Editing a minibinder against a sigma-70 family RNA polymerase sigma factor

The target, a sigma-70 family factor from the Terrabacteria group, possibly a single domain of it: MNDAEYAQVVVMFEELASLPGGDARCERLRTQLIESCLPLTRHIALRYRGRGQAHEDLVQAASVGLVSAVNRFDLAKGKDFLAFAIPTMMGEVRKHFRDRGWD

The starting design, a 91-residue minibinder: GTTILQQLEYLFGETLEALKPYGEAQRQFRALIKAFKKKYDLEAMTEEEVYEKGVVFLISSSRFFKANGKDKAADIVFEALDAFIRFYEAR

Modelled complex:
């Protein structure tokens, strides 16, 4: 992800943090954040290709991690969103394989 | 023990070696590392900051290679990312 693309993600988190809980714009922003990061779910899923799991199932596992990261990320703690999200998404994919009994 | 920065540097070296059969990708990854080190004073960062910058650098580099049709290089860099995350989580 280039600096300009990531700057847009940061701006969206700043906007999300500025809204009261339950504001209808929150769900729009979360959807936009998830959509902006969907190529990451596919990139991660491709790394695990050909290991007995369908591509769509791997994308879904990575997407569970992405949604979790978007919902849990706290901009006020000063952390980098991708630094939080990438391990979370990869963890969900690894969990997917563990739940299937893979080594 | 091994610091986060020491591990990142080790993985850069291992990844460059693994890229040896893919000479253009190896040269490109070396240039990406040089730019990364020029952008950030990693020696002055906390271990957590080094981890965060390293994760973002590695995923971005893997995606760069994928976008440029270098699938094997993208996979090799992704392996470094996975190893880096696992190292950090095991500490």
């Amino acid at each position: 992800m280039n600096d300009a693309e990531y700057a847009q993600v940061v701006v969206m988190f700043e906007e999300l943090a500025s809204l009261p809980g339950g504001d209808a714009r929150c769900e729009r922003l979360r959807t936009q954040l998830i959509e902006s990061c969907l190529p990451l779910t596919r990139h991660i899923a491709l790394r695990y290709r050909g290991r007995g799991q369908a591509h769509e199932d791997l994308v879904q596992a990575a997407s569970v991690g992405l949604v979790s990261a978007v919902n849990r990320f706290d901009l006020a703690k000063g952390k980098d969103f991708l630094a939080f999200a990438i391990p979370t998404m990869m963890g969900e994919v690894r969990k997917h394989f563990r739940d299937r009994g893979w080594d | 023990g091994t610091t986060i920065l020491q591990q990142l540097e080790y993985l850069f070296g291992e990844t460059l070696e693994a890229l040896k059969p893919y000479g253009e990708a190896q040269r490109q990854f070396r240039a990406l590392i040089k730019a990364f080190k020029k952008k950030y004073d990693l020696e002055a960062m906390t271990e957590e900051e080094v981890y965060e910058k390293g994760v973002v650098f590695l995923i971005s580099s893997s995606r760069f290679f994928k976008a440029n049709g270098k699938d094997k290089a993208a996979d090799i860099v992704f392996e470094a990312l996975d190893a880096f995350i696992r190292f950090y989580e095991a500490r």

The site is mostly helical. The target offers nonpolar side chains at Leu40, Ile44, Leu82, Ala83, Ile86, Pro87 and Met90, alongside His43, Tyr48 and the charged Asp3, Arg47, Arg49 and Arg94. The binder meets it mainly with helices 3 and 4. All structures and binding effects described here are computed, and none has been measured.

1. Problem: What does F78N, in helix 4, do to the starting design?

Solution: It is predicted to bind far more weakly. The binder's Phe78 rests against the target's His43, Ile44, Arg47, Tyr48 and Met90, whereas with Asn78 the model cannot place the binder reliably. A small polar amide is probably a poor filler for this largely nonpolar pocket. The edit is dropped.

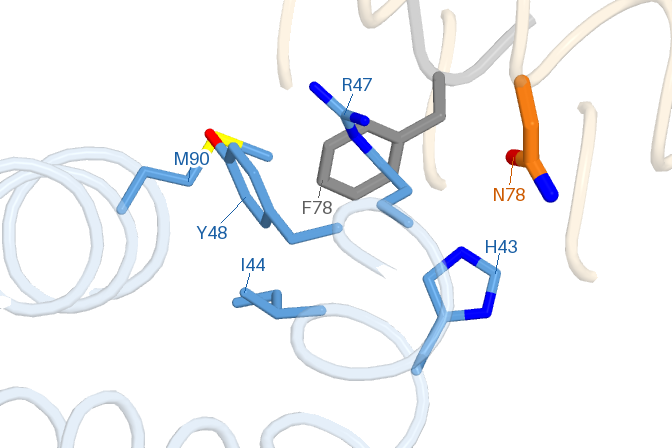
F78N near the target's His43, Ile44, Arg47, Tyr48 and Met90, with the old side chain gray, the new one orange and target residues blue. The close-ups each come from a single predicted structure, whose polar contacts are dashed; the text counts only contacts that most of the models share.

2. Problem: How does the starting design fare with D75L+R86F, both in helix 4?

Solution: The pair is predicted to be harmful and is discarded. Binder position 75 trades a salt bridge with the target's Arg49 for packing on Arg47. Position 86 sheds a like-charge encounter with the target's Arg94, but phenylalanine finds no lasting partner. The lost bridge is a plausible cost, although neither edit is tested alone.

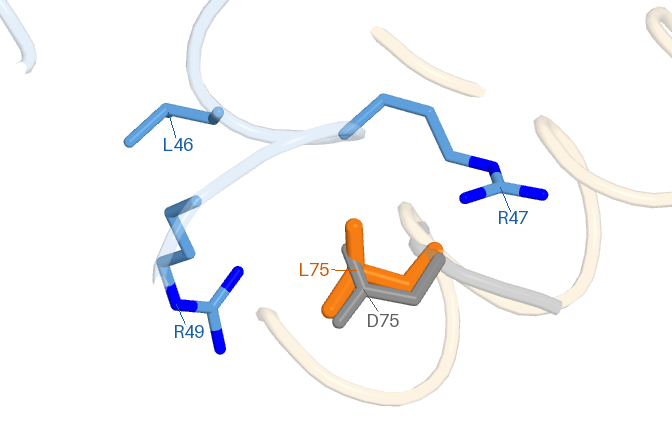
D75L beside the target's Leu46, Arg47 and Arg49.

3. Problem: What comes of S60M in helix 3?

Solution: It is predicted to be harmless, with no gain, so serine stays. The binder's Ser60 only grazes the target's Met1, while methionine reaches both Met1 and Tyr6. Extra nonpolar contact near the target's chain end seems to be worth little.

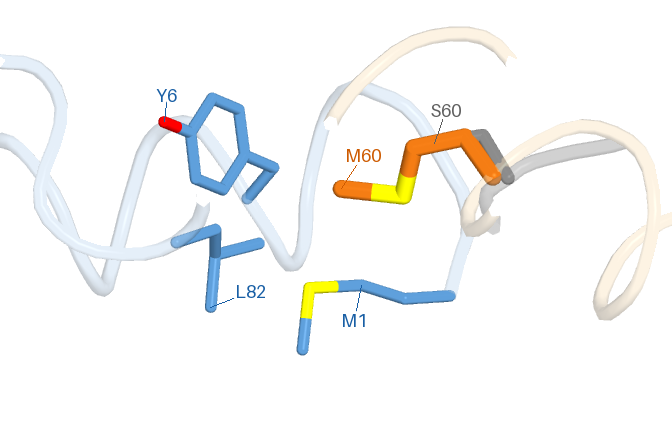
S60M with the target's Met1, Tyr6 and Leu82.

4. Problem: How does F78M in helix 4 compare with the starting design?

Solution: It is predicted to bind more tightly and becomes the best design so far. The binder's Met78 keeps the ring's contacts with the target's His43, Ile44, Arg47 and Met90, giving up Tyr48. The binder's Asp82 also gains a salt bridge with Arg47. A flexible nonpolar chain may fill the pocket while letting these particular neighbors settle.

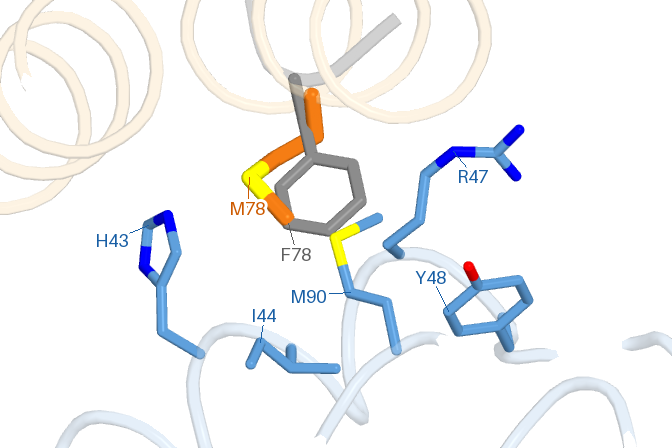
F78M among the target's His43, Ile44, Arg47, Tyr48 and Met90.

5. Problem: What is the effect of adding E48Q in helix 3?

Solution: Predicted binding is about the same, and the edit is not kept. The binder's Glu48 forms a salt bridge with Lys79 in a target loop, and neutral glutamine holds no steady contact. That outlying bridge apparently contributes little, perhaps because water competes for both charges.

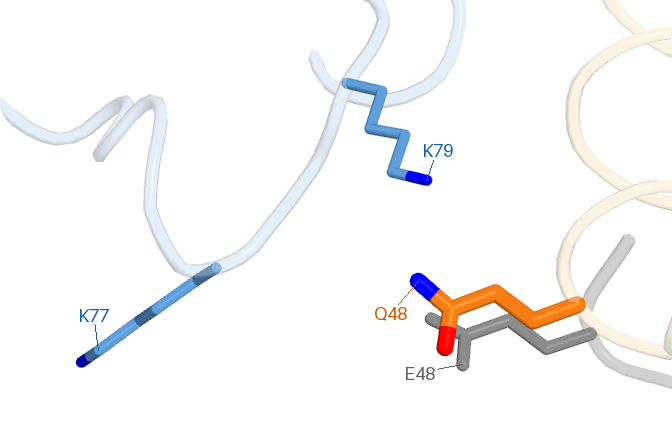
E48Q near the target's Lys77 and Lys79.

6. Problem: What happens when I59F, in helix 3, joins F78M?

Solution: The edit is predicted to be helpful, making this the best design so far. In the previous best, the binder's Ile59 touches only the target's Ile86, while Phe59 also spans Leu40, His43 and Ile44. The ring likely fills spare nonpolar space, outweighing the contact that the binder's Leu81 loses with Ile86.

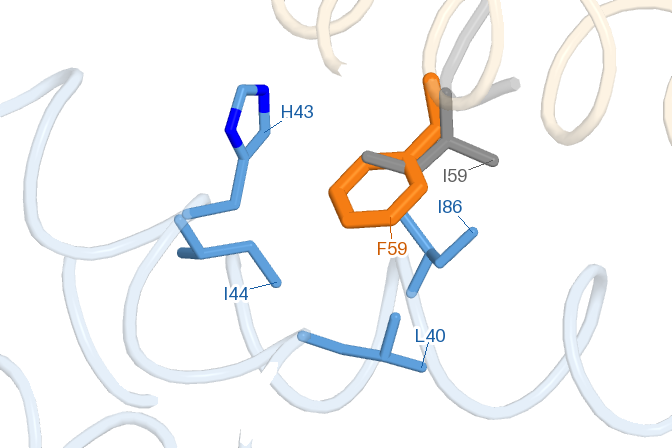
I59F with the target's Leu40, His43, Ile44 and Ile86.

7. Problem: How does S60R+K66E, in helix 3, affect the best design so far?

Solution: Tighter binding is predicted, and both edits are carried forward. The binder's Ser60 has no steady partner, but Arg60 pairs with the target's Asp3. Its Lys66 lies against the target's His43 and Leu46, whereas Glu66 packs on and hydrogen-bonds to His43 and forms a salt bridge with Arg47. The binder's Asp71, Ala74 and Asp75 also engage Arg47, though its Met78 leaves His43. Better charge matching is the likely reason, but the credit cannot be divided between the edits.

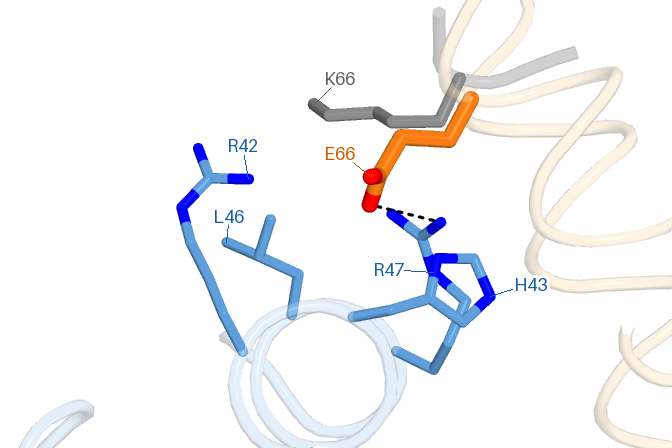
K66E beside the target's Arg42, His43, Leu46 and Arg47.

8. Problem: What follows from V55Q+F59L, also in helix 3?

Solution: This design is predicted to bind more weakly and is set aside. The binder's Val55 sits on the target's Ile86 and Pro87, while Gln55 keeps Pro87 and hydrogen-bonds to the backbone of Ala83. Binder Leu59 retains Ile86 but loses the ring's reach to Leu40, His43 and Ile44. The new hydrogen bond probably cannot repay the lost packing, though either edit could be responsible.

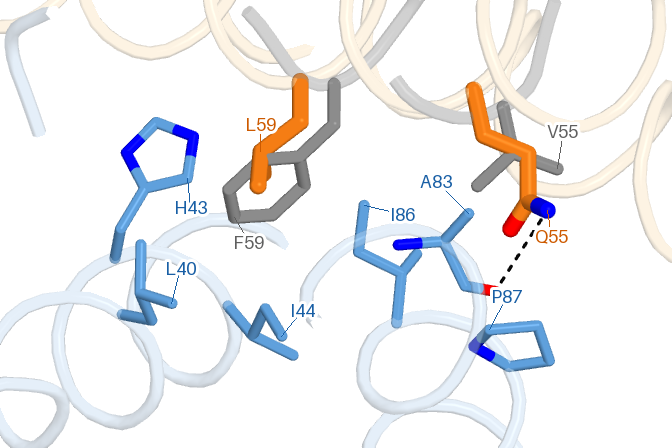
V55Q+F59L with the target's Leu40, His43, Ile44, Ala83, Ile86 and Pro87.

9. Problem: What does I85M do in helix 4?

Solution: The swap is predicted to be neutral, so isoleucine remains. Either side chain at binder position 85 lies on the target's Pro87 and Met90, suggesting that this patch accepts more than one nonpolar shape.

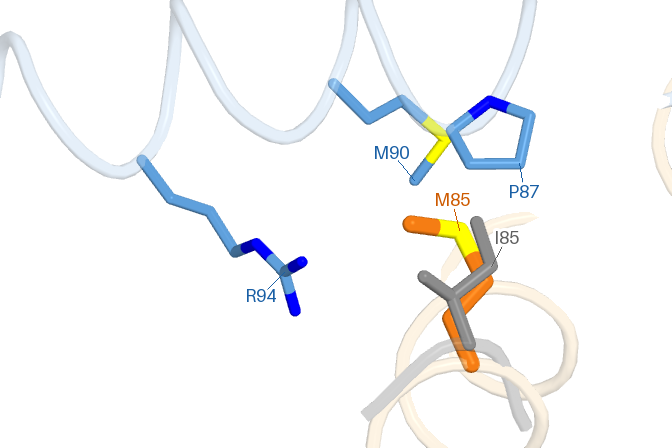
I85M near the target's Pro87, Met90 and Arg94.

10. Problem: How does the charge reversal R86E in helix 4 fare?

Solution: It is predicted to make no real difference and is not adopted. The binder's Arg86 leans against the target's Arg94. Glutamate could in principle pair with that arginine, yet it makes no lasting contact. An opposite charge nearby does not guarantee a salt bridge.

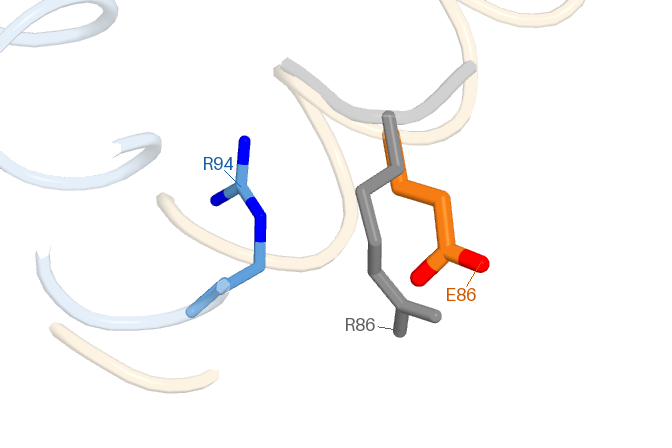
R86E and the target's Arg94.

11. Problem: What happens if M78F restores the original residue in the best design so far?

Solution: The reversal is predicted to be harmless, but without a gain Met78 stays. Both binder residues touch the target's Ile44, Arg47 and Met90, and phenylalanine adds Tyr48. Methionine's earlier advantage thus seems to depend on its surroundings, which now include Phe59, Arg60 and Glu66 on the binder.

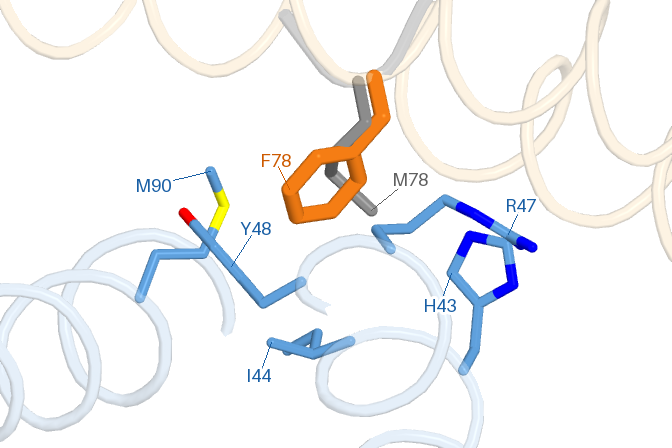
M78F among the target's His43, Ile44, Arg47, Tyr48 and Met90.

12. Problem: What does D71N in helix 4 change?

Solution: Predicted binding holds level, and aspartate is retained. The salt bridge from the binder's Asp71 to the target's Arg47 becomes a hydrogen bond. The charge may be dispensable because the binder's Glu66 and Asp75 also pair with that arginine.

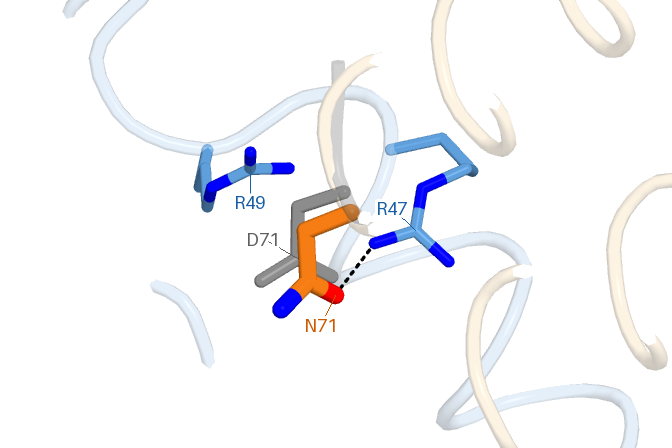
D71N beside the target's Arg47 and Arg49.

13. Problem: What is the result of V55F in helix 3?

Solution: It is predicted to be very harmful and is rejected. Like valine, the binder's Phe55 touches the target's Ile86 and Pro87, and it adds Leu82 and Ala83. However, the binder's Glu52 loses Ala83, and its Val56 loses both Leu82 and Ala83. The bulky ring probably wedges its neighbors away from the target.

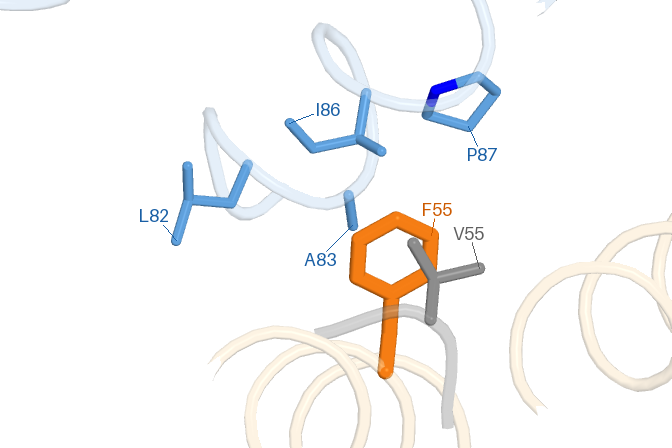
V55F with the target's Leu82, Ala83, Ile86 and Pro87.

14. Problem: What does R86Q do in helix 4?

Solution: No clear change in binding is predicted, so arginine stays. The binder's Gln86 rests on the target's Arg94 just as Arg86 does. With positive, negative and neutral residues faring alike, charge here appears unimportant.

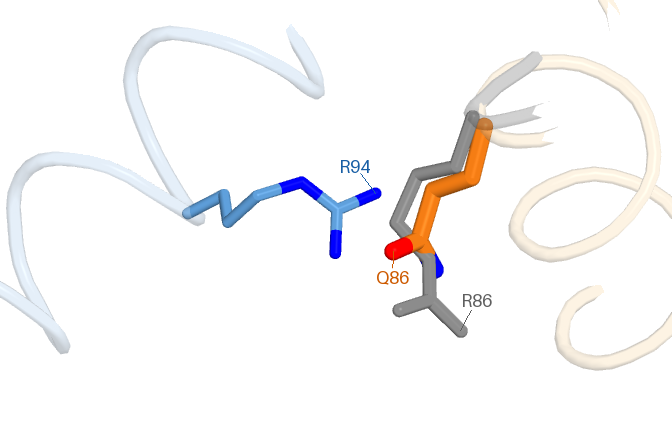
R86Q and the target's Arg94.

15. Problem: How does D71M in helix 4 compare with the best design so far?

Solution: It too is predicted to be harmless and is left out. The binder's Met71 gives up the salt bridge to the target's Arg47 and merely brushes Leu46, Arg47 and Arg49, while its Met78 regains His43. Even a polar contact seems optional at position 71.

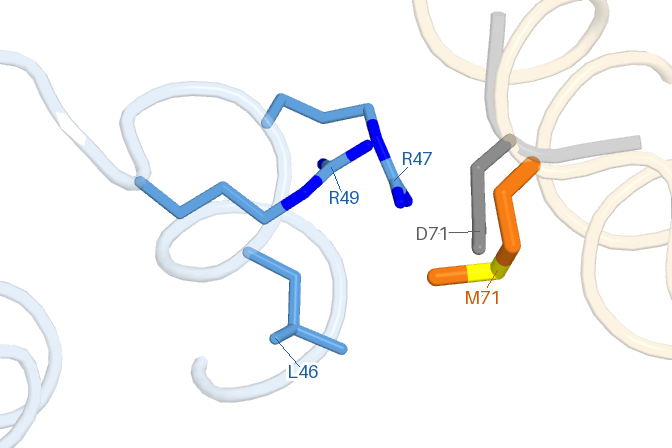
D71M near the target's Leu46, Arg47 and Arg49.

16. Problem: What comes of A74W in helix 4?

Solution: Weaker binding is predicted, and alanine stays. The binder's Ala74 touches the target's Arg47, and tryptophan adds Leu46. The binder's Asp82 gains contacts with Arg47 and Tyr48, but its Glu66 loses the bridge to Arg47, its Phe59 leaves Ile44 and its Arg63 leaves Leu40. The large ring likely rearranges the interface at the expense of helix 3.

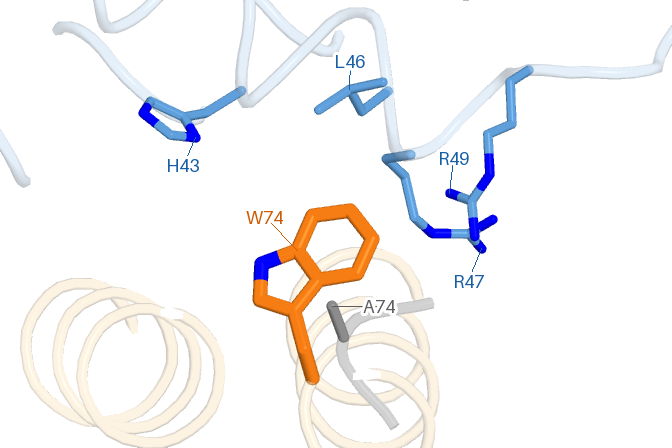
A74W with the target's His43, Leu46, Arg47 and Arg49.

The best design overall is design 7, carrying I59F+S60R+K66E+F78M. It has a confidently modelled interface and is predicted to bind far more tightly than the start.

Its sequence: GTTILQQLEYLFGETLEALKPYGEAQRQFRALIKAFKKKYDLEAMTEEEVYEKGVVFLFRSSRFFEANGKDKAADIVMEALDAFIRFYEAR

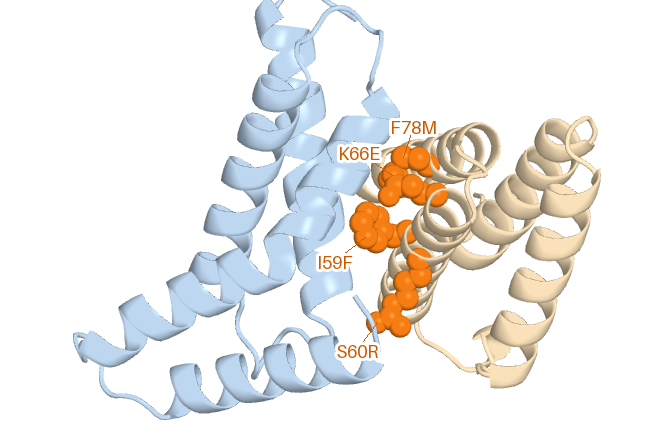
The final complex, with the target pale blue, the binder pale orange and the side chains that differ from the start as orange spheres.

What does this target want from a binder? The predictions favor a well-fitted nonpolar core: phenylalanine at binder position 59 against the target's Leu40, His43, Ile44 and Ile86, and methionine or phenylalanine at 78 against Ile44, Arg47 and Met90. Compact valines at binder positions 55 and 56 and isoleucine or methionine at 85 complete the packing.

Around that core, the predictions favor complementary charges. The binder's Arg60 and Glu66, helpful as a pair, meet the target's Asp3 and Arg47. Its Asp75 pairs with the target's Arg47 and Arg49, and its Asp82 and Glu89 with Arg94, though these acids are never tested singly. Binder positions 48, 71 and 86 tolerate the single edits tried.

The predictions argue against a small polar residue at binder position 78, bulky rings at 55 or 74, and the combinations D75L+R86F and V55Q+F59L. A larger side chain appears to pay only where it fills core space without displacing its neighbors.